Minibinder variants against a DUF2135 domain-containing protein

The target is a DUF2135 domain-containing protein from Leptospiraceae.

Target sequence: MFLSRQNNSFGKSNGSLGIRFLASFVVIYSLSIMYLGAETVSIDSPNGGFTTGRIQKISGTVTGINPEKVTVVINGIPQMVPLYEGKFSFSTVASPGDNLVEVRAGKAYDKVSFFAKVPPRDIKVVLTWDTASYTDLWVIDPSGEKCYWAHTSTKSGGNLVYDDASFAPQTFTMSKALPGNYAVQAQYYAPFNAQVTRAKVYVVLYEGTPREKRKQYQFTMTRAQQVYHLGNFEIEPD

Starting binder: MNLEGLKLLKIVYAEEYSVVVYYDEAKGRDVVIDLDRVEGTILINLQSEGKELITYLEDLTDEEYEEYYELLFG

In silico complex, binder last:
């Protein structure tokens, strides 16, 4: 808001005092204009501390700009999270130990760390994409069981974590993995207004152990309803 | 990847990347080229086989580079 209220007439001023008052007014006015145009992001939850919960909801607020999405990076895994009415919220699977959460919206940035007292996990697969589209993660385990939106918990111990009716990332996790080959797929279920959608998959194996490995895949989706094969990974027998 | 004999279906210009979709009539599949202007990479997807090919701009022949550049940057 421009400084119309602060522009109240101050009668005459002497030269030295008037000049100092005008310079202060210009500095305050300039700072006010800069502040009013400032882009900000704030992580509202988590606020730090400890948790024993495997599934964590990350939320925050963006002001001064209105992008369609924000970039959230958790322990080096970048994810695109939709922004609704200046707010974002999505579910993630916490890493054992320190979790550094970083959020960028335009030039604005915020970060928070929290500690998760959770057991190591053999498998974590994160699917993220860059449009307001319904894109669904599919993981087929070595027994042939498929984990996806219509089968979110498998007999072998796989689980799909996602936010209902959202364009937010989807995560597959399994505490103790079956040995063998896993297939990672995505269905471009509903593009809506998107002409194309770039999807990325991050695979973290043996998270929280010295054996931890990471892989990533990228795929560009162009046809509605099509199932895309993003990659495979192997779990060796003990 | 040789682009000859492919039918251009669409070009999509996004802020950090461009996507060109060709149709290969002989094989009945889309060929999707994703050029990342920030990373300088080209990812080529063979949709019907669930396979992808990644090529870097620096690995293109001069002819391929000019062909992709004109398609993606106008």
């Amino acid at each position: 808001m421009f400084l119309s209220r602060q522009n109240n007439s101050f009668g005459k001023s002497n030269g030295s005092l008037g000049i100092r008052f005008l310079a202060s007014f210009v500095v305050i006015y300039s700072l006010s204009i800069m502040y009013l145009g400032a882009e900000t992001v704030s992580i509202d939850s988590p606020n730090g501390g400890f948790t024993t919960g495997r599934i964590q909801k990350i939320s925050g607020t963006v002001t001064g700009i209105n992008p369609e999405k924000v970039t959230v990076v958790i322990n080096g895994i970048p994810q695109m999270v939709p922004l609704y009415e200046g707010k974002f919220s999505f579910s993630t699977v916490a890493s054992p130990g320190d979790n550094l959460v970083e959020v960028r919206a335009g030039k604005a940035y915020d970060k928070v760390s929290f500690f998760a007292k959770v057991p190591p996990r053999d498998i974590k697969v994160v699917l993220t994409w860059d449009t307001a589209s319904y894109t669904d993660l599919w993981v087929i385990d070595p027994s042939g069981e498929k984990c996806y939106w219509a089968h979110t918990s498998t007999k072998s111990g796989g689980n799909l974590v996602y936010d209902d009716a959202s364009f937010a990332p989807q995560t597959f996790t399994m505490s103790k993995a079956l040995p063998g080959n896993y297939a990672v797929q995505a269905q471009y279920y509903a593009p809506f207004n998107a002409q194309v959608t770039r999807a990325k998959v991050y695979v973290v194996l043996y998270e929280g152990t010295p054996r931890e490995k990471r892989k990533q895949y990228q795929f560009t989706m162009t046809r509605a309803q099509q199932v895309y094969h993003l990659g495979n990974f192997e779990i060796e027998p003990d | 990847m040789n682009l000859e004999g492919l039918k251009l279906l669409k070009i999509v210009y996004a802020e950090e990347y461009s996507v060109v979709v060709y149709y290969d009539e002989a094989k009945g599949r889309d060929v999707v080229i994703d050029l990342d202007r920030v990373e300088g990479t080209i990812l080529i997807n063979l949709q019907s086989e669930g396979k992808e090919l990644i090529t870097y701009l620096e690995d293109l022949t001069d002819e391929e580079y000019e062909e992709y550049y004109e398609l993606l940057f106008g």

All structures and outcomes here are computed predictions, untested by experiment.

1. Status of A14K with D34T: predicted affinity improves over the starting design. The binder's loop residue Ala14 has no lasting contact, whereas Lys14 forms a salt bridge with target Asp130 and hydrogen-bonds to the target's Val196 backbone. On binder strand 3, Thr34 gives up the aspartate's salt bridge to target Arg198 but still hydrogen-bonds to target Thr220. Both substitutions carry forward, making this mutant the current lead.

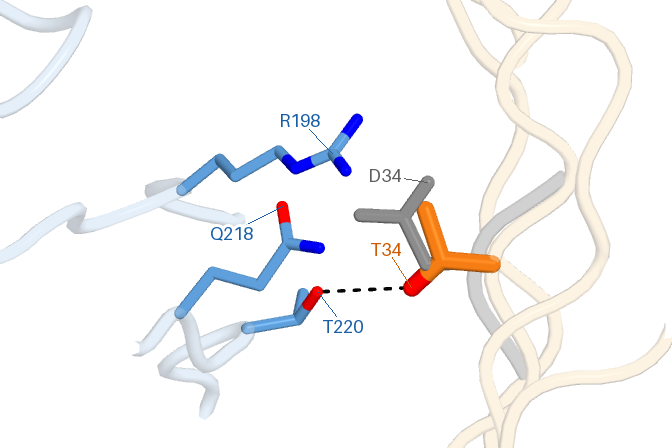
D34T beside target Arg198, Gln218 and Thr220, with the old side chain gray, the new one orange and target residues blue. Here and below, any dashes link polar atoms that lie close in one sampled model; only those that persist from model to model count as bonds in the text.

2. With K10A, V12F and G50E, the binder is predicted to hold the target less firmly. On binder strand 1, Ala10 loses the lysine's hydrogen bond to the backbone of target Gln195, while Phe12 rests on target Gln195 and Val196 as valine does. The lost bond may outweigh the new packing of binder Glu50 against target His229.

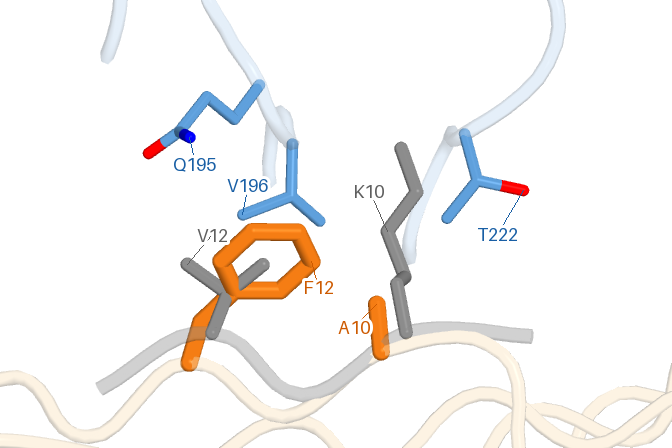
V12F and K10A near target Gln195, Val196 and Thr222.

3. Combining V12L, D36A and L46I renders the binder less potent in predicted binding. Binder Leu12 keeps the valine's partners, and position 46 has no stable contact either way. Binder Ala36, on strand 3, loses the salt bridge to target Arg198, a plausible cost, though the binder also shifts and other contacts rearrange.

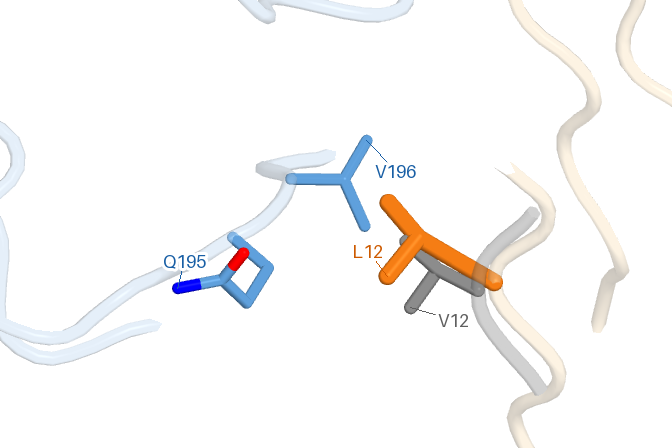
V12L beside target Gln195 and Val196.

4. Assessed with Y17N and V19Y, the binder is expected to underperform the current lead. On binder strand 2, Tyr17 hydrogen-bonds to target Asp130 and lies against it and Arg198; the shorter asparagine hardly reaches either. Binder Tyr19 adds packing on target Arg198, but this and new polar contacts elsewhere apparently fail to compensate.

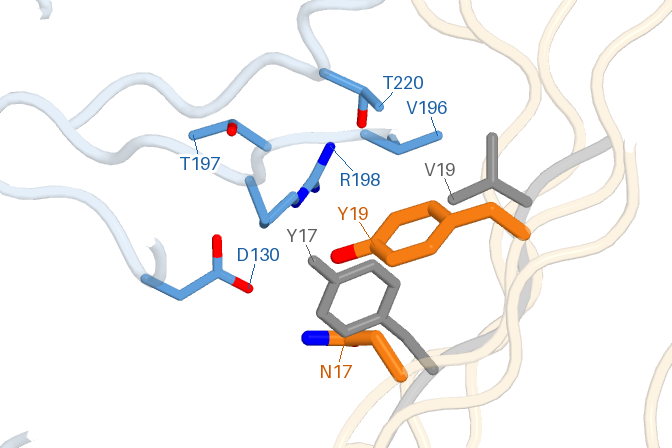
V19Y and Y17N among target Asp130, Val196, Arg198 and Thr220.

5. Status of V19L, D30R and D36E: predicted affinity falls far below the current lead's. The mutant cannot be placed reliably. In the lead, binder Val19 sits on target Val196 and Thr220, while binder Asp30 and Asp36 pair with target Arg223 and Arg198. Reversing the charge opposite Arg223 may cause repulsion.

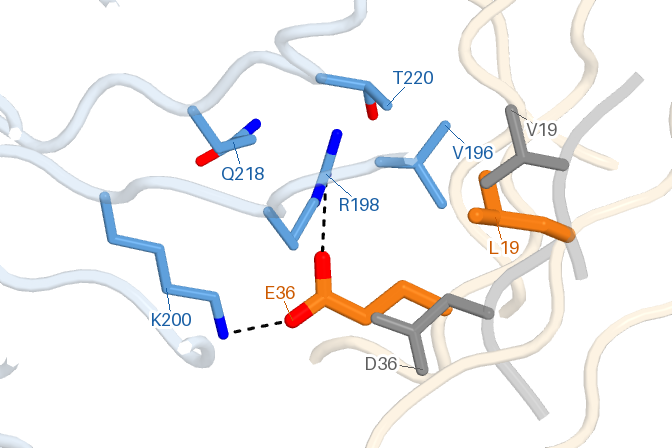
D36E and V19L near target Val196, Arg198, Lys200 and Thr220.

6. With K14R, Y17S and D30Y, the modelled binder grips the target less firmly and shifts position. Binder Arg14 preserves the lysine's interactions, but Ser17 only grazes target Asp130 and Arg198. Binder Tyr30 still leans on target Arg223, without the charge for a salt bridge. Either loss could explain the decline.

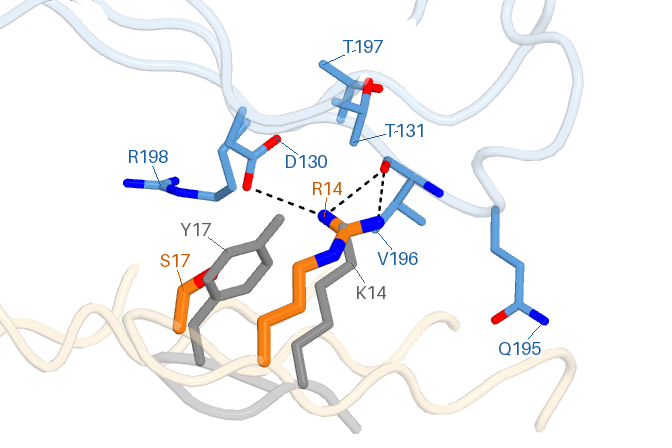
K14R and Y17S near target Asp130, Val196 and Arg198.

7. Together, T34I, N45E and Q47F render the binder far less potent in predicted binding, with no dependable placement. In the lead, binder Thr34 hydrogen-bonds to target Thr220, while on binder strand 4, Asn45 bonds to that threonine's backbone and Gln47 to target Gln226. None of the new side chains normally donates a hydrogen bond, which may matter here.

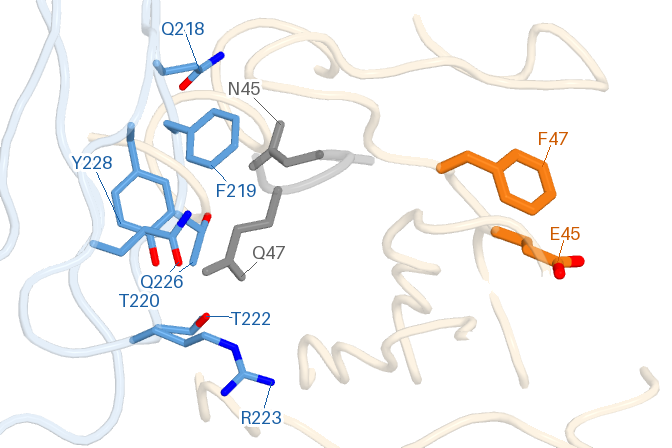
Q47F and N45E overlaid on the lead's pose, near target Phe219, Thr220, Gln226 and Tyr228.

8. Assessed with T34N, L43R and G50H, the binder is predicted to outperform the current lead by a wide margin. The amide of binder Asn34 hydrogen-bonds to target Arg198 as well as Thr220. Binder Arg43 loses the leucine's packing on target Gln218, and His50 has no settled partner. As the binder shifts, its Asp30 bonds to target Thr222 and its Gln47 engages target Phe219 and the Thr220 backbone. No substitution can be credited alone, and all three pass into the new lead.

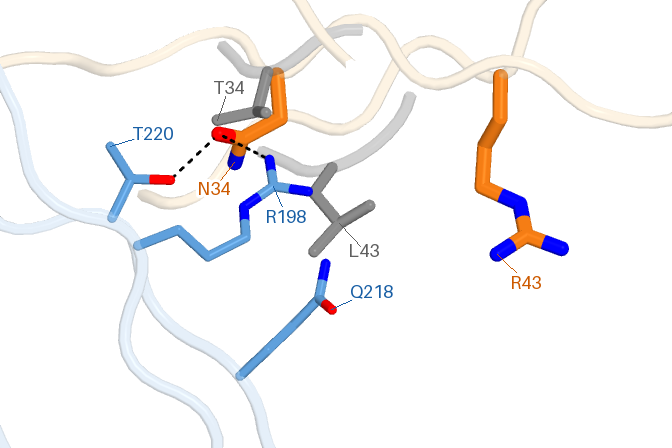
T34N and L43R beside target Arg198, Gln218 and Thr220.

9. Status of V19M with Q47M: computed affinity is greatly diminished against the current lead, and the bound arrangement is uncertain. Methionine cannot reproduce the hydrogen bonds from binder Gln47 to target Thr220, and it may be too long to replace binder Val19 against that same threonine.

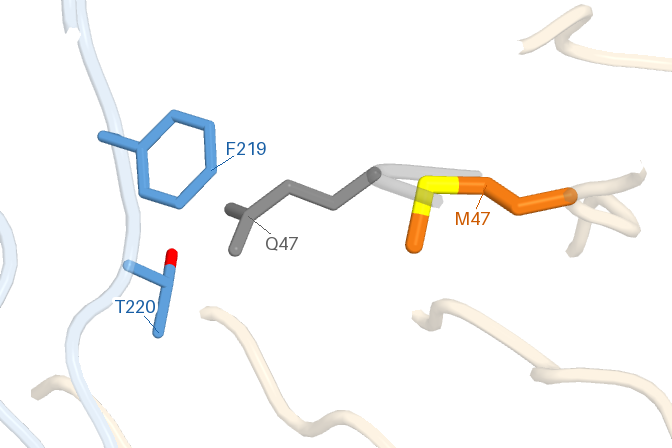
Q47M overlaid on the lead's pose, beside target Phe219 and Thr220.

10. With K14R, N34I and D36N, the binder is expected to hold the target far less firmly. It docks differently, and its Arg14 keeps the bond to the target's Val196 backbone but lacks the salt bridge to target Asp130. Binder Ile34 only brushes target Arg198 and Thr220, and neutral Asn36 no longer pairs with that arginine. These polar losses probably add up.

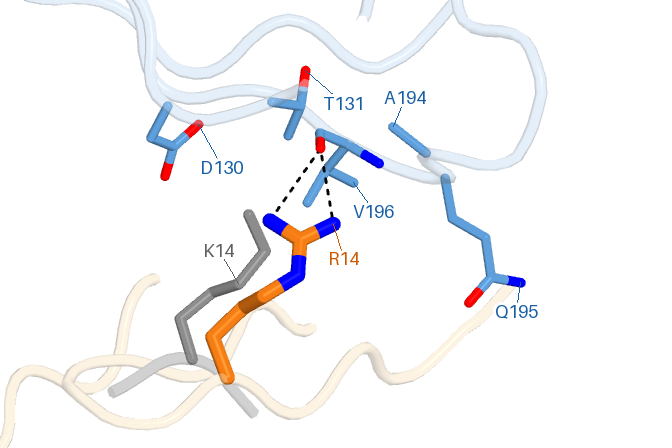
K14R near target Asp130, Gln195 and Val196.

11. Introducing K14A, N34F and V38E makes predicted binding far less potent. Binder Ala14 releases target Asp130 and Val196, while Phe34 trades hydrogen bonds for packing on target Arg198. The binder shifts, and its Asp36 loses the salt bridge to that arginine, perhaps crowded out by the ring. Binder position 38 has no regular contact before or after.

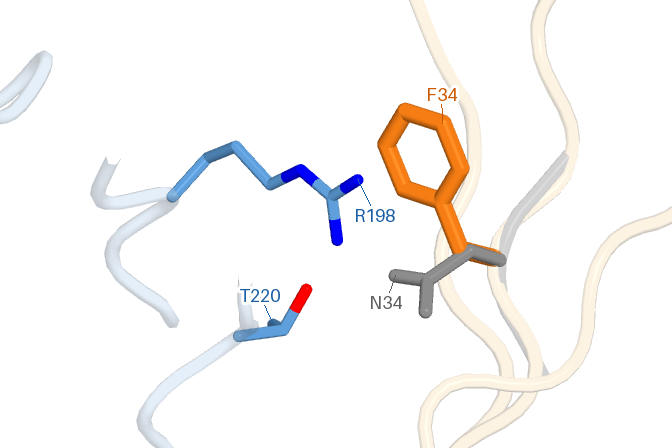
N34F beside target Arg198 and Thr220.

12. Assessed with V21T, V32S and D36L, the binder falls far short of the current lead in predicted affinity. No trustworthy complex emerges. Binder Val21 and Val32, which cover target Thr222 and Thr220 in the lead, become polar, while Leu36 offers target Arg198 no opposing charge. Both packing and charge pairing probably suffer.

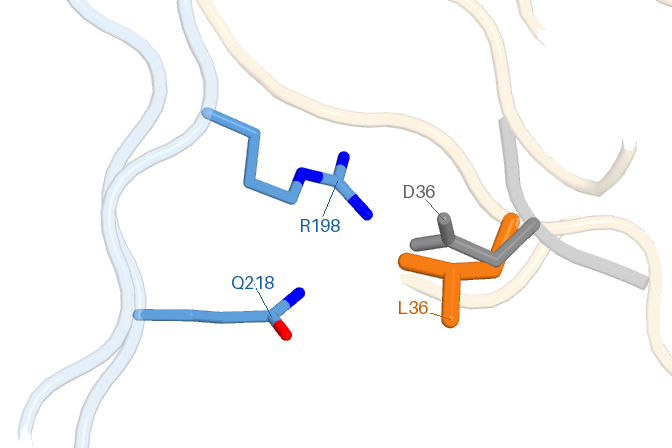
D36L overlaid on the lead's pose, near target Arg198 and Gln218.

13. Status of N34I with Q47H: predicted affinity drops steeply, and the binder's position is unresolved. In the lead, binder Asn34 and Gln47 both hydrogen-bond to target Thr220. Isoleucine's side chain cannot do so, and the rigid histidine ring may be a poor stand-in for flexible glutamine.

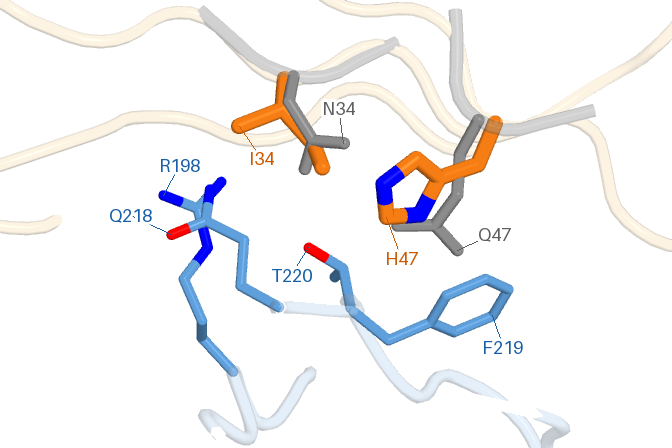
Q47H and N34I overlaid on the lead's pose, near target Arg198, Phe219 and Thr220.

14. With V12A, D30G and N34R, the modelled binder holds far less firmly and finds no convincing fit. Binder Ala12 offers less surface to target Gln195 and Val196, and Gly30 removes the acid facing target Arg223. Binder Arg34 would also bring a like charge close to target Arg198. Any of these could contribute.

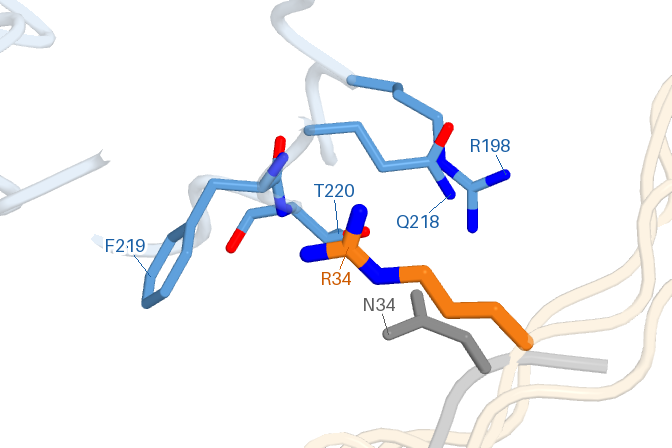
N34R overlaid on the lead's pose, near target Arg198, Gln218 and Thr220.

15. Combining V12I, D30N and Q47F leaves the binder far less potent in predicted binding. Without a reliable structure, the cause must be inferred from the lead. Binder Asn30 lacks the charge to pair with target Arg223, and Phe47 replaces the amide bonded to target Thr220 with a bulky ring.

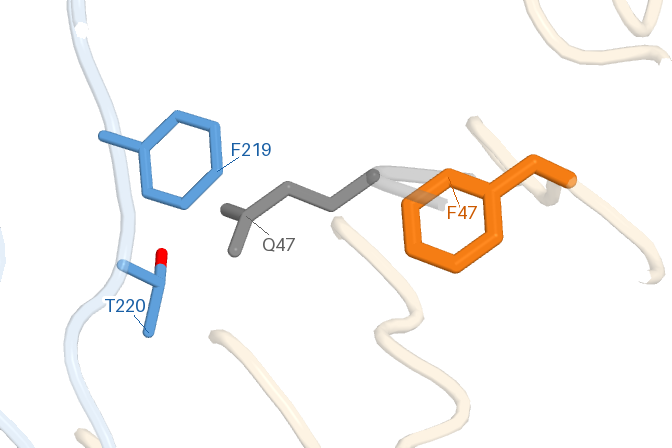
Q47F overlaid on the lead's pose, beside target Phe219 and Thr220.

16. Assessed with R43L, Q47V and H50G, the binder is predicted to outperform the current lead greatly. Binder Leu43 nestles against target Gln218 and Phe219, whereas the arginine has no steady partner. Binder Val47 gives up the glutamine's contacts with target Phe219 and Thr220 to rest on target Gln226 and Tyr228, and binder Gly50 just skims target His229. The binder shifts, and its Tyr17 gains a bond to the target's Arg198 backbone. Better nonpolar packing along strand 4 is a plausible explanation. All three substitutions enter the new lead.

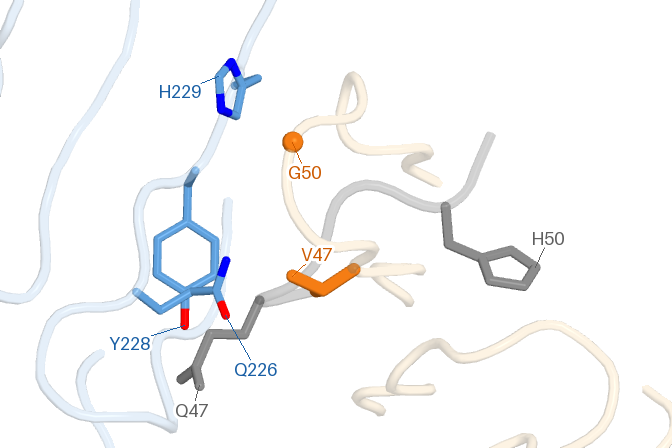
Q47V and H50G near target Gln226, Tyr228 and His229, with the previous binder overlaid on the new pose.

17. Status of D36P, V47M and L53V: expected affinity is far below the current lead's, with no well-defined binding mode. Binder Pro36 removes the acid paired with target Arg198 and may distort its strand, while Met47 may overfill the valine's site. In the lead, binder Leu53 lies against target Phe219 and shares a backbone hydrogen bond with target His229; a shorter, branched valine could disturb both.

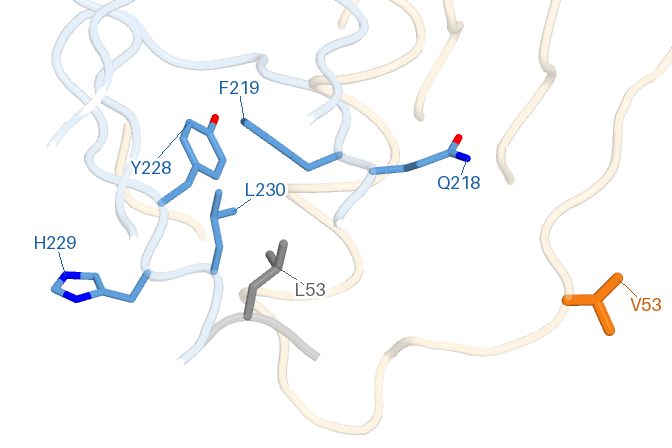
L53V overlaid on the lead's pose, near target Phe219, Tyr228 and His229.

18. With N34T and L57E, the binder is predicted to hold the target about as firmly. Binder Thr34 retains the hydrogen bond to target Thr220, and Glu57, on strand 5, bonds to target Gln218, which leucine scarcely reaches. Binder Lys14 regains its bond to the target's Val196 backbone while binder Tyr17 loses some contacts, so the changes may cancel. The current lead stays.

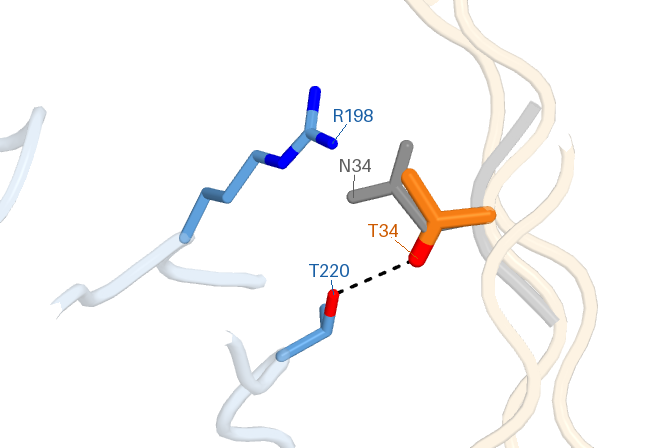
N34T beside target Arg198 and Thr220.

The best design overall is mutant 16: MNLEGLKLLKIVYKEEYSVVVYYDEAKGRDVVINLDRVEGTILINLVSEGKELITYLEDLTDEEYEEYYELLFG

It differs from the start by A14K, D34N and Q47V, and is predicted to bind far better, with a confidently modelled interface.

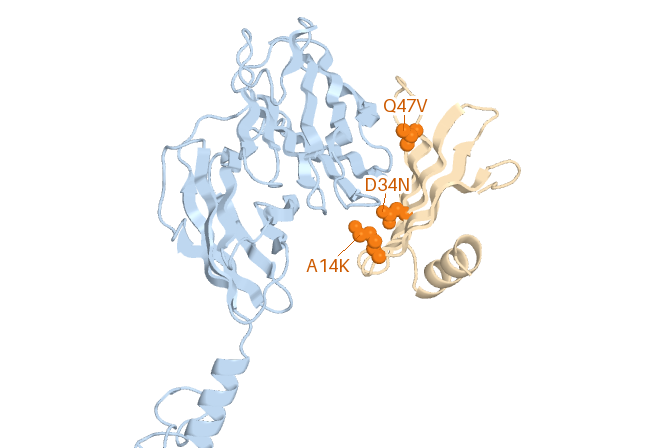
The final complex, with the target pale blue, the binder pale orange and side chains that differ from the start as orange spheres.

The predictions favor a binder sheet that combines compact nonpolar side chains with well-matched charges. Binder valines 12, 19, 21 and 32 cover target Gln195, Val196, Thr220 and Thr222, while binder Leu43, Val47 and Leu53 cover target Gln218, Phe219, Gln226 and Tyr228. Binder Asp30 and Asp36 pair with target Arg223 and Arg198, and binder Lys14 and Tyr17 engage target Asp130. Binder position 34 suits a small hydrogen-bonding residue, asparagine or threonine, facing target Thr220. In the final model, binder Asn45 and Lys10 also bond to the target's backbone, and binder Glu39 pairs with target Arg198 and Lys200.

The predictions disfavor mutants that replace the binder's Asp30 or Asp36, shrink Tyr17, enlarge Val19, put isoleucine, phenylalanine or arginine at 34, or put phenylalanine, histidine or methionine at 47. Every mutant combines substitutions, so these preferences are inferred from recurring patterns.